The starting design is a nanobody (VHH) of 121 residues that does not settle into any reliable position on its target, a bacterial BrnT family toxin. Every structure and every effect reported here rests on computational prediction of the complex, and none has been measured.

The target sequence is: MSKARFEWDENKDVENREKHGVAFSLAQYAFADPHRVIAEDLAHSEGEQRYFCFGKVEGGILTVRFTYRSGVIRIFGAGYWRKGKAIYEHNN

The starting nanobody is: QLQLVESGGGLVQAGGSMRLSCAASGYIINYAMGWHRQAPGKQRELVARIGLGRTEYDDSVKGRFTISRDNTKNTVYLQMNSLKVEDTAVYYCAAKRFVLINKNRGDPEYWGQGTQVTVSS

Folding the sequences together gives this model.
């Protein structure tokens, strides 16, 4: 049984719950959707490559912002966004 | 493969406005779209890019140019206002896929053939 590993900054999680009503513990389940869509965030800042995961959870299609660190998914944002939902639906 | 065709270029007086269009042969929803330009004797440079809701502009055009996209029409626009002689260039539409098809390799960047914009004083 293979499981994805997740991490996040707890302060960012609190901030995200306050701003968007989404806990990162919910956001991790977007990655369990076998129909999830992964996209690169094409910003050209330095540092780690950032990504989106568009995945279905109980409340709808969630957009999750993440990066990889040593094979671990690091979540730093999540919300229900129309553009992310549209990308998910177009690719399914 | 995605084909891109620019239109809307031409001759315009300094201070004027012009709108460029870029028609795509397929769906653009999975692509970051952009405009680049190349003036005579200069290297091609990024003008504007639009991805998932985020836009990016070269400093020389901020506040004067606006990039937008219509995914239902598979078209990208560049609204150019307060045009200057130094904006004279061939303008190219470009596309780069951001939705991952194969995580070991990505699609190439696609380019249009360009449209000439000439700003006269």
């Amino acid at each position: 049984m293979s499981k994805a590993r997740f991490e996040w900054d707890e302060n960012k999680d609190v901030e995200n719950r306050e701003k968007h009503g989404v806990a990162f513990s919910l956001a991790q389940y977007a990655f369990a959707d076998p129909h999830r869509v992964i996209a690169e965030d094409l910003a050209h800042s330095e540092g780690e490559q950032r990504y989106f995961c568009f995945g279905k959870v109980e409340g709808g299609i969630l957009t999750v912002r993440f990066t990889y660190r040593s094979g671990v998914i690091r979540i730093f944002g999540a919300g229900y966004w129309r553009k992310g939902k549209a990308i998910y639906e177009h690719n399914n | 493969q995605l084909q891109l065709v620019e239109s809307g270029g031409g001759l315009v007086q300094a201070g004027g406005s012009m709108r460029l269009s870029c028609a795509a042969s397929g769906y653009i929803i999975n692509y970051a779209m952009g405009w680049h330009r190349q003036a005579p004797g200069k290297q091609r440079e990024l003008v504007a890019r639009i991805g998932l809701g985020r836009t990016e502009y070269d400093d020389s055009v901020k506040g004067r140019f606006t990039i937008s996209r219509d995914n239902t029409k598979n078209t990208v626009y560049l609204q150019m206002n307060s045009l200057k002689v130094e904006d004279t260039a061939v303008y190219y539409c470009a596309a780069k896929r951001f939705v991952l098809i194969n995580k070991n390799r990505g699609d190439p960047e696609y380019w249009g053939q360009g449209t000439q914009v000439t700003v006269s004083s």

Residues are numbered sequentially along each chain, without an antibody numbering scheme. Each round is built on, and compared with, the current lead, meaning the best design so far.

Round 1 introduces p.Gly53Phe in CDR2, which is predicted to be advantageous. The nanobody now takes up a defined position, with the new ring against target Phe52, Thr63, Trp81 and Lys83. Glycine has no side chain to offer this partly aromatic patch, whereas phenylalanine probably anchors the loop by burying nonpolar surface. The variant becomes the current lead.

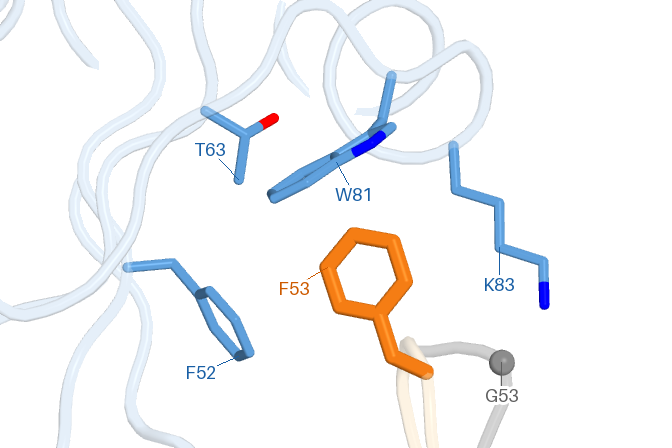
The p.Gly53Phe site, with the old residue in gray, the new side chain in orange, and target Phe52, Thr63, Trp81 and Lys83 in blue. In every panel, a dashed line is a polar contact in that particular model; the description keeps to bonds found in a majority of the models.

Round 2 combines CDR1 and CDR3 edits in p.Ile29Phe/p.Lys96Asn, and the predicted effect is strongly negative. In the current lead, binder Ile29 rests on the target helix at Ala86, Ile87 and His90, while binder Lys96 lies against target Leu42. The variant cannot be placed reliably and is set aside. A ring may be too bulky for the helix face, or asparagine too short to reach Leu42, but the two edits are not separated.

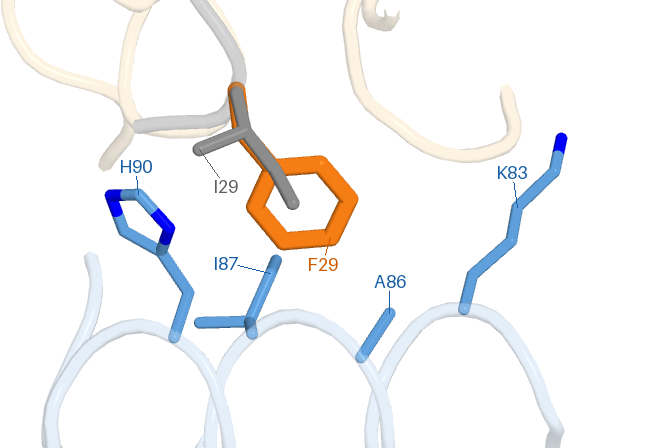
The p.Ile29Phe edit, overlaid on the earlier design's pose, beside target Lys83, Ala86, Ile87 and His90.

In round 3, p.Tyr27Thr/p.Arg105Pro outperforms the current lead in silico. Binder Thr27 in CDR1 touches target His90, as the tyrosine does, and position 105 in CDR3 makes no lasting target contact in either form. Contacts shift elsewhere: binder Arg54 and Glu56 move against target Leu42, while binder Ala32 leaves it and binder Arg49 loses a hydrogen bond to its backbone. Binder Phe53 also parts from target Thr63. Proline may help by stiffening CDR3, although neither edit can be credited alone. Both are carried forward.

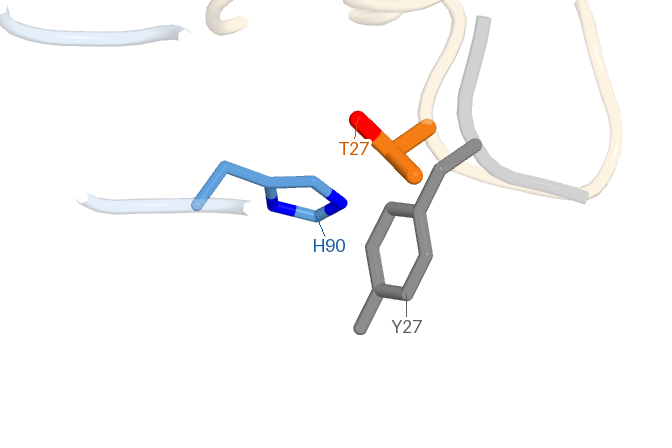
The p.Tyr27Thr edit next to target His90.

Round 4, p.Phe53Gly/p.Phe98Asp, is heavily disfavored by the calculation, and the docking becomes uncertain. The first edit removes the ring lying on target Phe52, Trp81 and Lys83. The second replaces a CDR3 residue that covers target Ala39 and Ile87 and forms a main-chain hydrogen bond with target Glu40. Losing both rings plausibly costs buried surface, and aspartate could also be repelled by Glu40. Neither edit is kept.

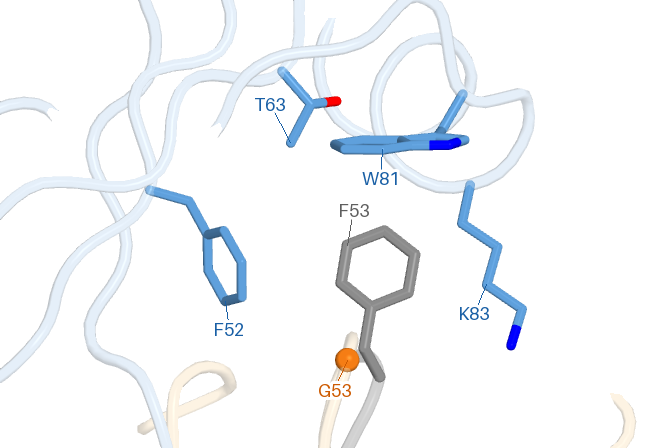
The p.Phe53Gly edit, superimposed on the earlier design's pose, with target Phe52, Thr63, Trp81 and Lys83.

The CDR3 pair p.Val99Ile/p.Ile101Gln, in round 5, is predicted to be tolerated, with no clear change. Both positions stay against target Val37. Binder Gln101 adds hydrogen bonds to the backbone of target Arg36 and Ile38, and binder Phe53 regains target Thr63. The new bonds may merely replace ones the same groups would make with water. The current lead is retained.

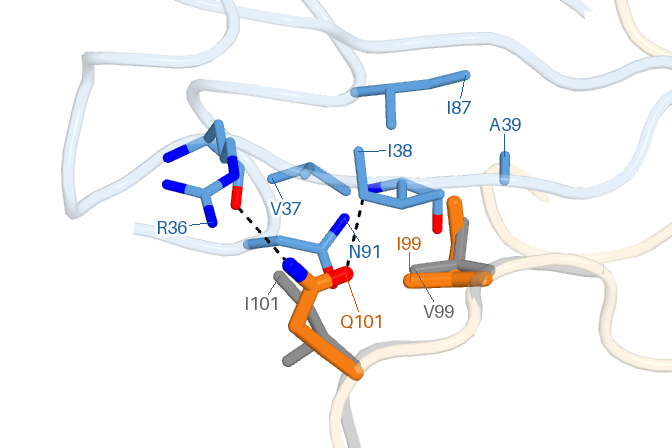
The p.Val99Ile/p.Ile101Gln edits with target residues including Arg36, Val37, Ile38 and Ala39.

With p.Ile29Leu/p.Arg54Lys, round 6 yields a poorer predicted binder, which is not adopted. Binder Leu29 still reaches target His90 but no longer covers Ala86 and Ile87. In CDR2, Lys54 lacks the arginine's salt bridge to target Asp41 and its contact with Leu42, and it lies near the like charge of target Arg65 as well as Arg50. Binder Ala32 and Lys96 replace binder Glu56 on target Leu42, and binder Phe53 touches target Thr63. Reduced helix coverage, a less suitable charge environment or both could be responsible.

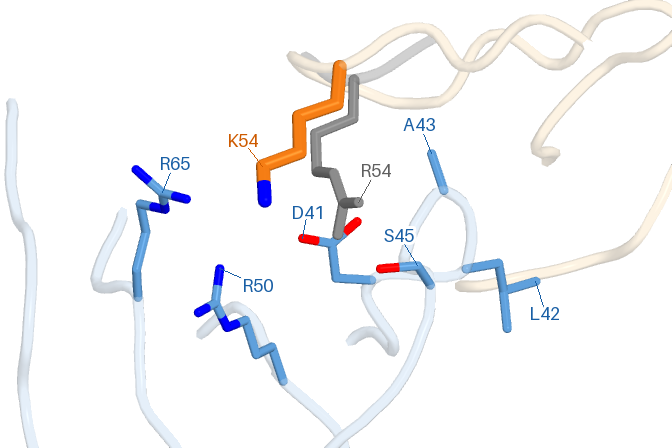
The p.Arg54Lys edit among target residues including Asp41, Leu42, Arg50 and Arg65.

Round 7 makes the single CDR1 edit p.Asn30Gly, which is predicted to be severely damaging. Binder Asn30 forms a hydrogen bond with Asn91 on the target helix, and with glycine there the nanobody has no dependable placement. Glycine removes the amide and frees the backbone, either of which might unsettle the loop. Asparagine stays.

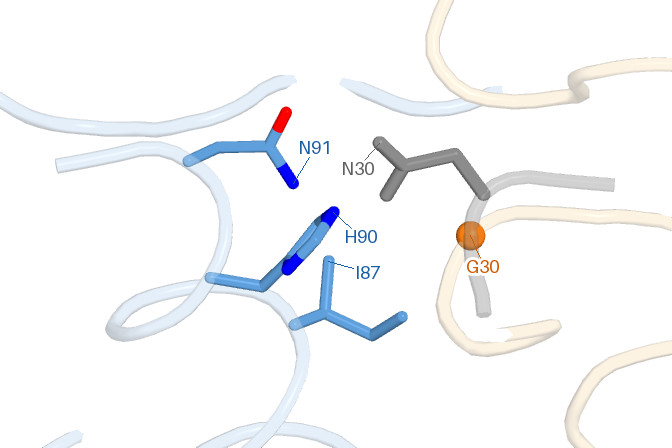
The p.Asn30Gly site facing target Ile87, His90 and Asn91.

For p.Ile101Tyr in round 8, the predicted effect is neutral. Binder Ile101 leans on target Val37, whereas the tyrosine only grazes target Asn91. Together with round 5, this suggests that the interface depends little on this CDR3 side chain. The current lead is unchanged.

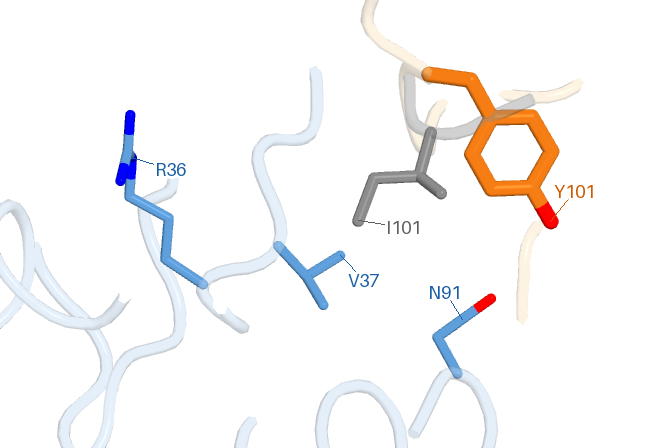
The p.Ile101Tyr edit with target Arg36, Val37 and Asn91.

In round 9, p.Arg54Asn performs about level with the current lead in silico and is not taken up. Asparagine only brushes target Asp41 and Ala43, giving up the salt bridge and the contact with target Leu42, but it also removes a positive charge from beside target Arg50. These effects may offset one another. Meanwhile, binder Phe98 replaces binder Glu56 on target Leu42, and binder Phe53 reaches target Thr63. The salt bridge appears dispensable, so its loss alone is unlikely to explain round 6.

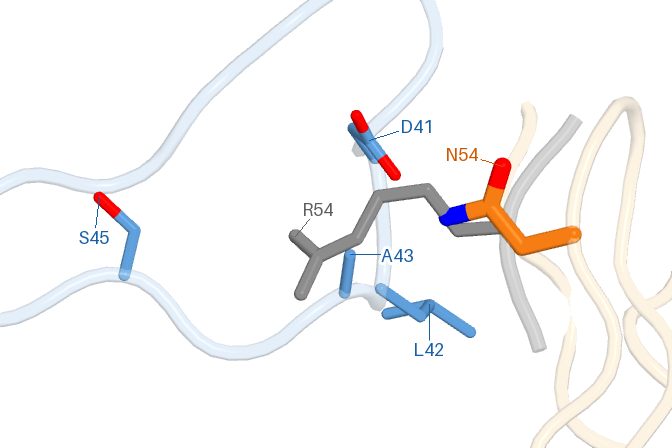
The p.Arg54Asn edit near target Asp41, Leu42, Ala43 and Ser45.

Round 10 tests p.Val99Ala, and the calculation strongly disfavors it. Binder Val99 sits on Val37 of a target strand, and trimming it to a methyl group leaves no well-defined complex. Because isoleucine is accepted in round 5, this CDR3 position seems to need hydrophobic bulk at least equal to that of valine, which is retained.

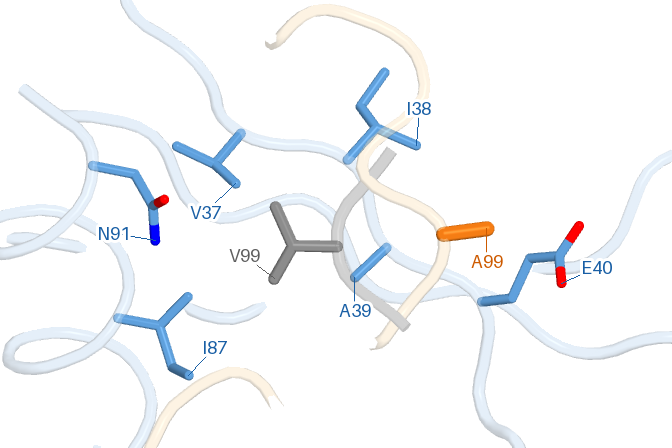
The p.Val99Ala edit alongside target Val37 to Glu40, Ile87 and Asn91.

The neighboring edit p.Phe98Leu, in round 11, gives a better predicted binder. Leucine preserves the main-chain hydrogen bond with target Glu40 and lies against that residue, in place of the ring's contacts with target Ala39 and Ile87. Binder Val99 now meets target Ala39, and binder Phe53 extends onto target Phe54 and Thr63. Binder Leu52 loses its backbone hydrogen bond and packing with target Lys83, while binder Arg54 is no longer close to target Arg50. The smaller side chain may let both CDR2 and CDR3 settle more snugly on the target strands. This variant becomes the current lead.

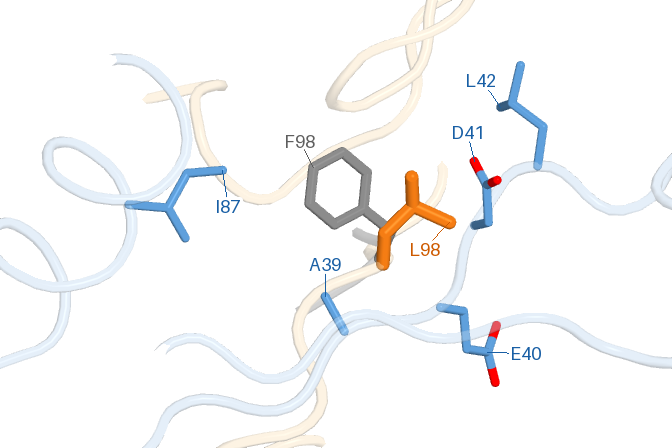
The p.Phe98Leu edit with target Ala39, Glu40, Asp41, Leu42 and Ile87.

Round 12 alters CDR2 with p.Leu52Asp/p.Glu56Tyr, a pair predicted to be highly damaging. In the current lead, binder Leu52 nestles among target Phe52, Phe54 and Ile87, and binder Glu56 touches target Leu42. The variant has no trustworthy docking and is dropped. Placing a carboxylate in such a nonpolar site is a likely cause, though the tyrosine may contribute.

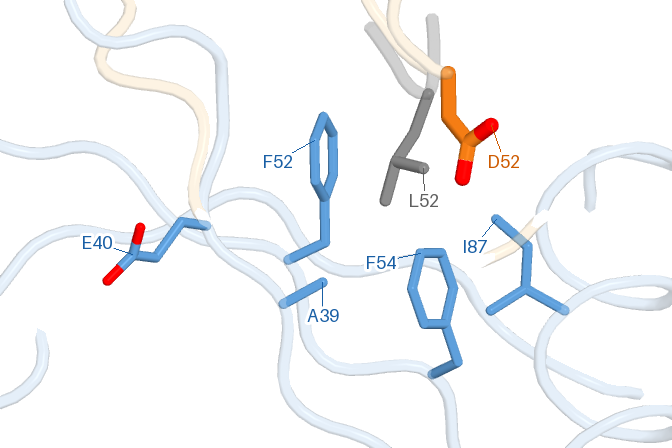
The p.Leu52Asp edit, laid onto the earlier design's pose, with target residues including Phe52, Phe54 and Ile87.

In round 13, p.Leu98Phe/p.Ile101Val underperforms in silico. The restored ring keeps the interactions with target Glu40 and again covers target Ala39 and Ile87, while binder Val101 rests on target Val37, which the isoleucine now only skims. Binder Leu52 recovers its hold on target Lys83, but binder Phe53 loses target Phe54 and binder Val99 loses target Ala39. This partial reversal of round 11, with the tolerance seen at position 101, points to the phenylalanine as the probable cause. Neither edit is carried forward.

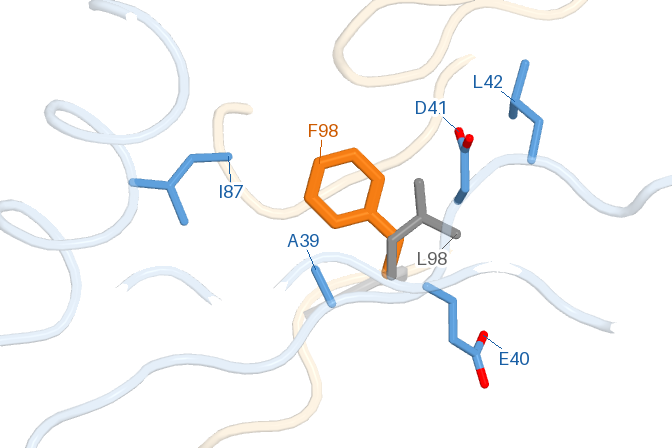
The p.Leu98Phe edit beside target Ala39 to Leu42 and Ile87.

Round 14 applies p.Asn30Ser, with a markedly negative predicted effect. Like asparagine, serine forms a hydrogen bond with target Asn91, and binder Arg97 now bonds to it too. Binder Val99 slides from target Ala39 to Val37, and binder Arg54 returns to the vicinity of target Arg50. The shorter side chain may maintain its bond only by shifting the nanobody, although the contacts do not account for so large a loss. Asn30 remains in the current lead.

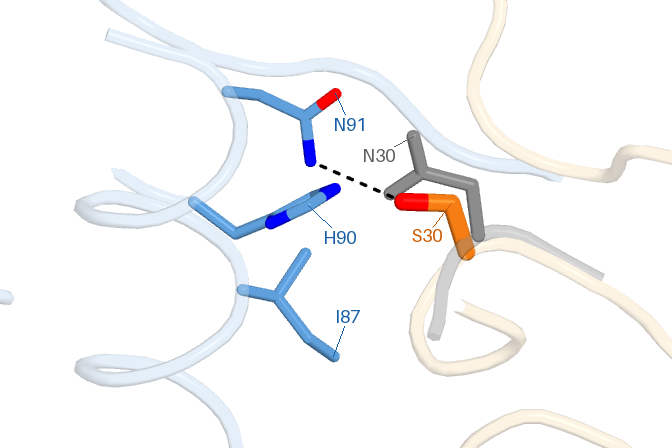
The p.Asn30Ser edit opposite target Ile87, His90 and Asn91.

The p.Phe53Val variant of round 15 is a far poorer predicted binder and is discarded. Binder Phe53 spans target Phe52, Phe54, Thr63, Trp81 and Lys83, of which valine reaches only Phe52. Binder Leu98 also stops packing against target Glu40, and binder Arg54 approaches target Arg50. In agreement with round 1, the site appears to need the reach of a large side chain, which a small hydrophobic one cannot supply.

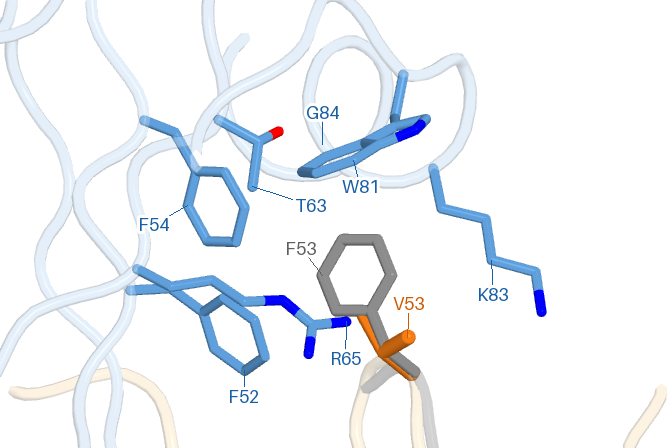
The p.Phe53Val edit among target residues including Phe52, Phe54, Thr63, Trp81 and Lys83.

In round 16, p.Ile29Glu underperforms by a wide margin in silico. Glutamate stays against target His90 and gains a hydrogen bond to it, but abandons target Ala86 and Ile87. A charged group is presumably ill suited to this nonpolar part of the helix, and the new bond does not compensate. Isoleucine is kept.

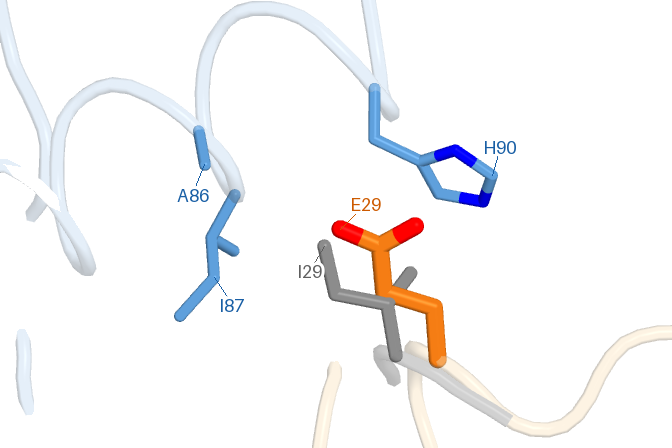
The p.Ile29Glu edit with target Ala86, Ile87 and His90.

Round 17 introduces p.Asn30Asp, which is disfavored by the calculation, though less sharply than serine or glycine. The hydrogen bond to target Asn91 persists. As with serine, binder Arg97 also bonds to Asn91, binder Arg54 nears target Arg50, and binder Val99 leaves target Ala39. Binder Leu52 additionally regains its backbone hydrogen bond to target Lys83. Aspartate matches asparagine in size, which may limit the damage, but it carries a charge and lacks the amide's donor group. The edit is not kept.

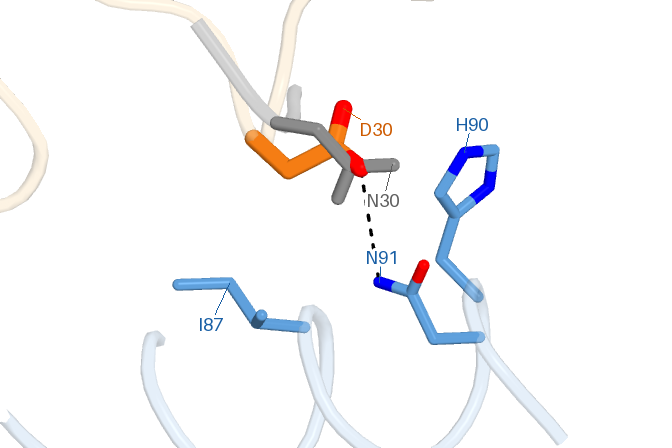
The p.Asn30Asp edit next to target Ile87, His90 and Asn91.

The best design overall is that of round 11, carrying p.Tyr27Thr/p.Gly53Phe/p.Phe98Leu/p.Arg105Pro. It is a far better predicted binder than the starting design, and its interface is modelled with moderate confidence.

Its sequence is: QLQLVESGGGLVQAGGSMRLSCAASGTIINYAMGWHRQAPGKQRELVARIGLFRTEYDDSVKGRFTISRDNTKNTVYLQMNSLKVEDTAVYYCAAKRLVLINKNPGDPEYWGQGTQVTVSS

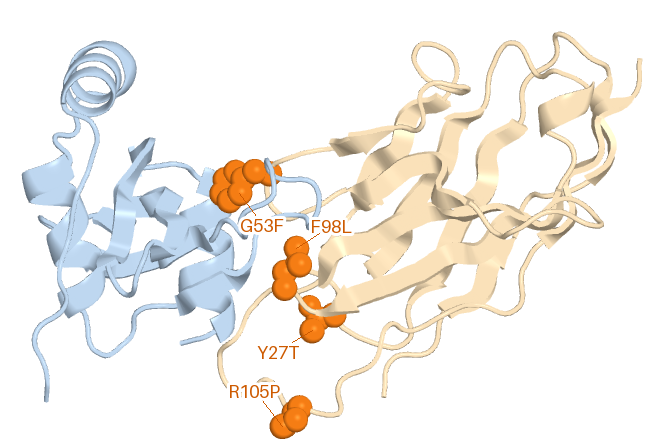
The whole final complex, with the target in pale blue, the nanobody in pale orange, and side chains that differ from the start as orange spheres.

Against this target, the predictions favor a binder that covers the nonpolar surface shared by the strands and the C-terminal helix. In CDR2, they favor a large aromatic residue at position 53, reaching from target Phe52 and Phe54 to Trp81, with hydrophobic Leu52 of the binder beside it. In CDR1, they favor isoleucine at position 29, on target Ala86, Ile87 and His90, and specifically asparagine at position 30, facing target Asn91. CDR3 runs along a target strand, with binder Leu98 and Leu100 forming main-chain hydrogen bonds to target Glu40 and Ile38, respectively. Here leucine is preferred to phenylalanine at binder position 98, and position 99 suits valine or isoleucine, while position 100 is untested.

Binder position 101 accepts varied side chains and position 54 can do without its salt bridge, so added polar contacts do not by themselves promise stronger predicted binding. The calculations disfavor shrinking binder positions 30, 53 or 99 and placing an acidic residue at 29 or 30. Acidic residues at binder positions 52 and 98 are probably also best avoided, although that evidence comes only from paired edits.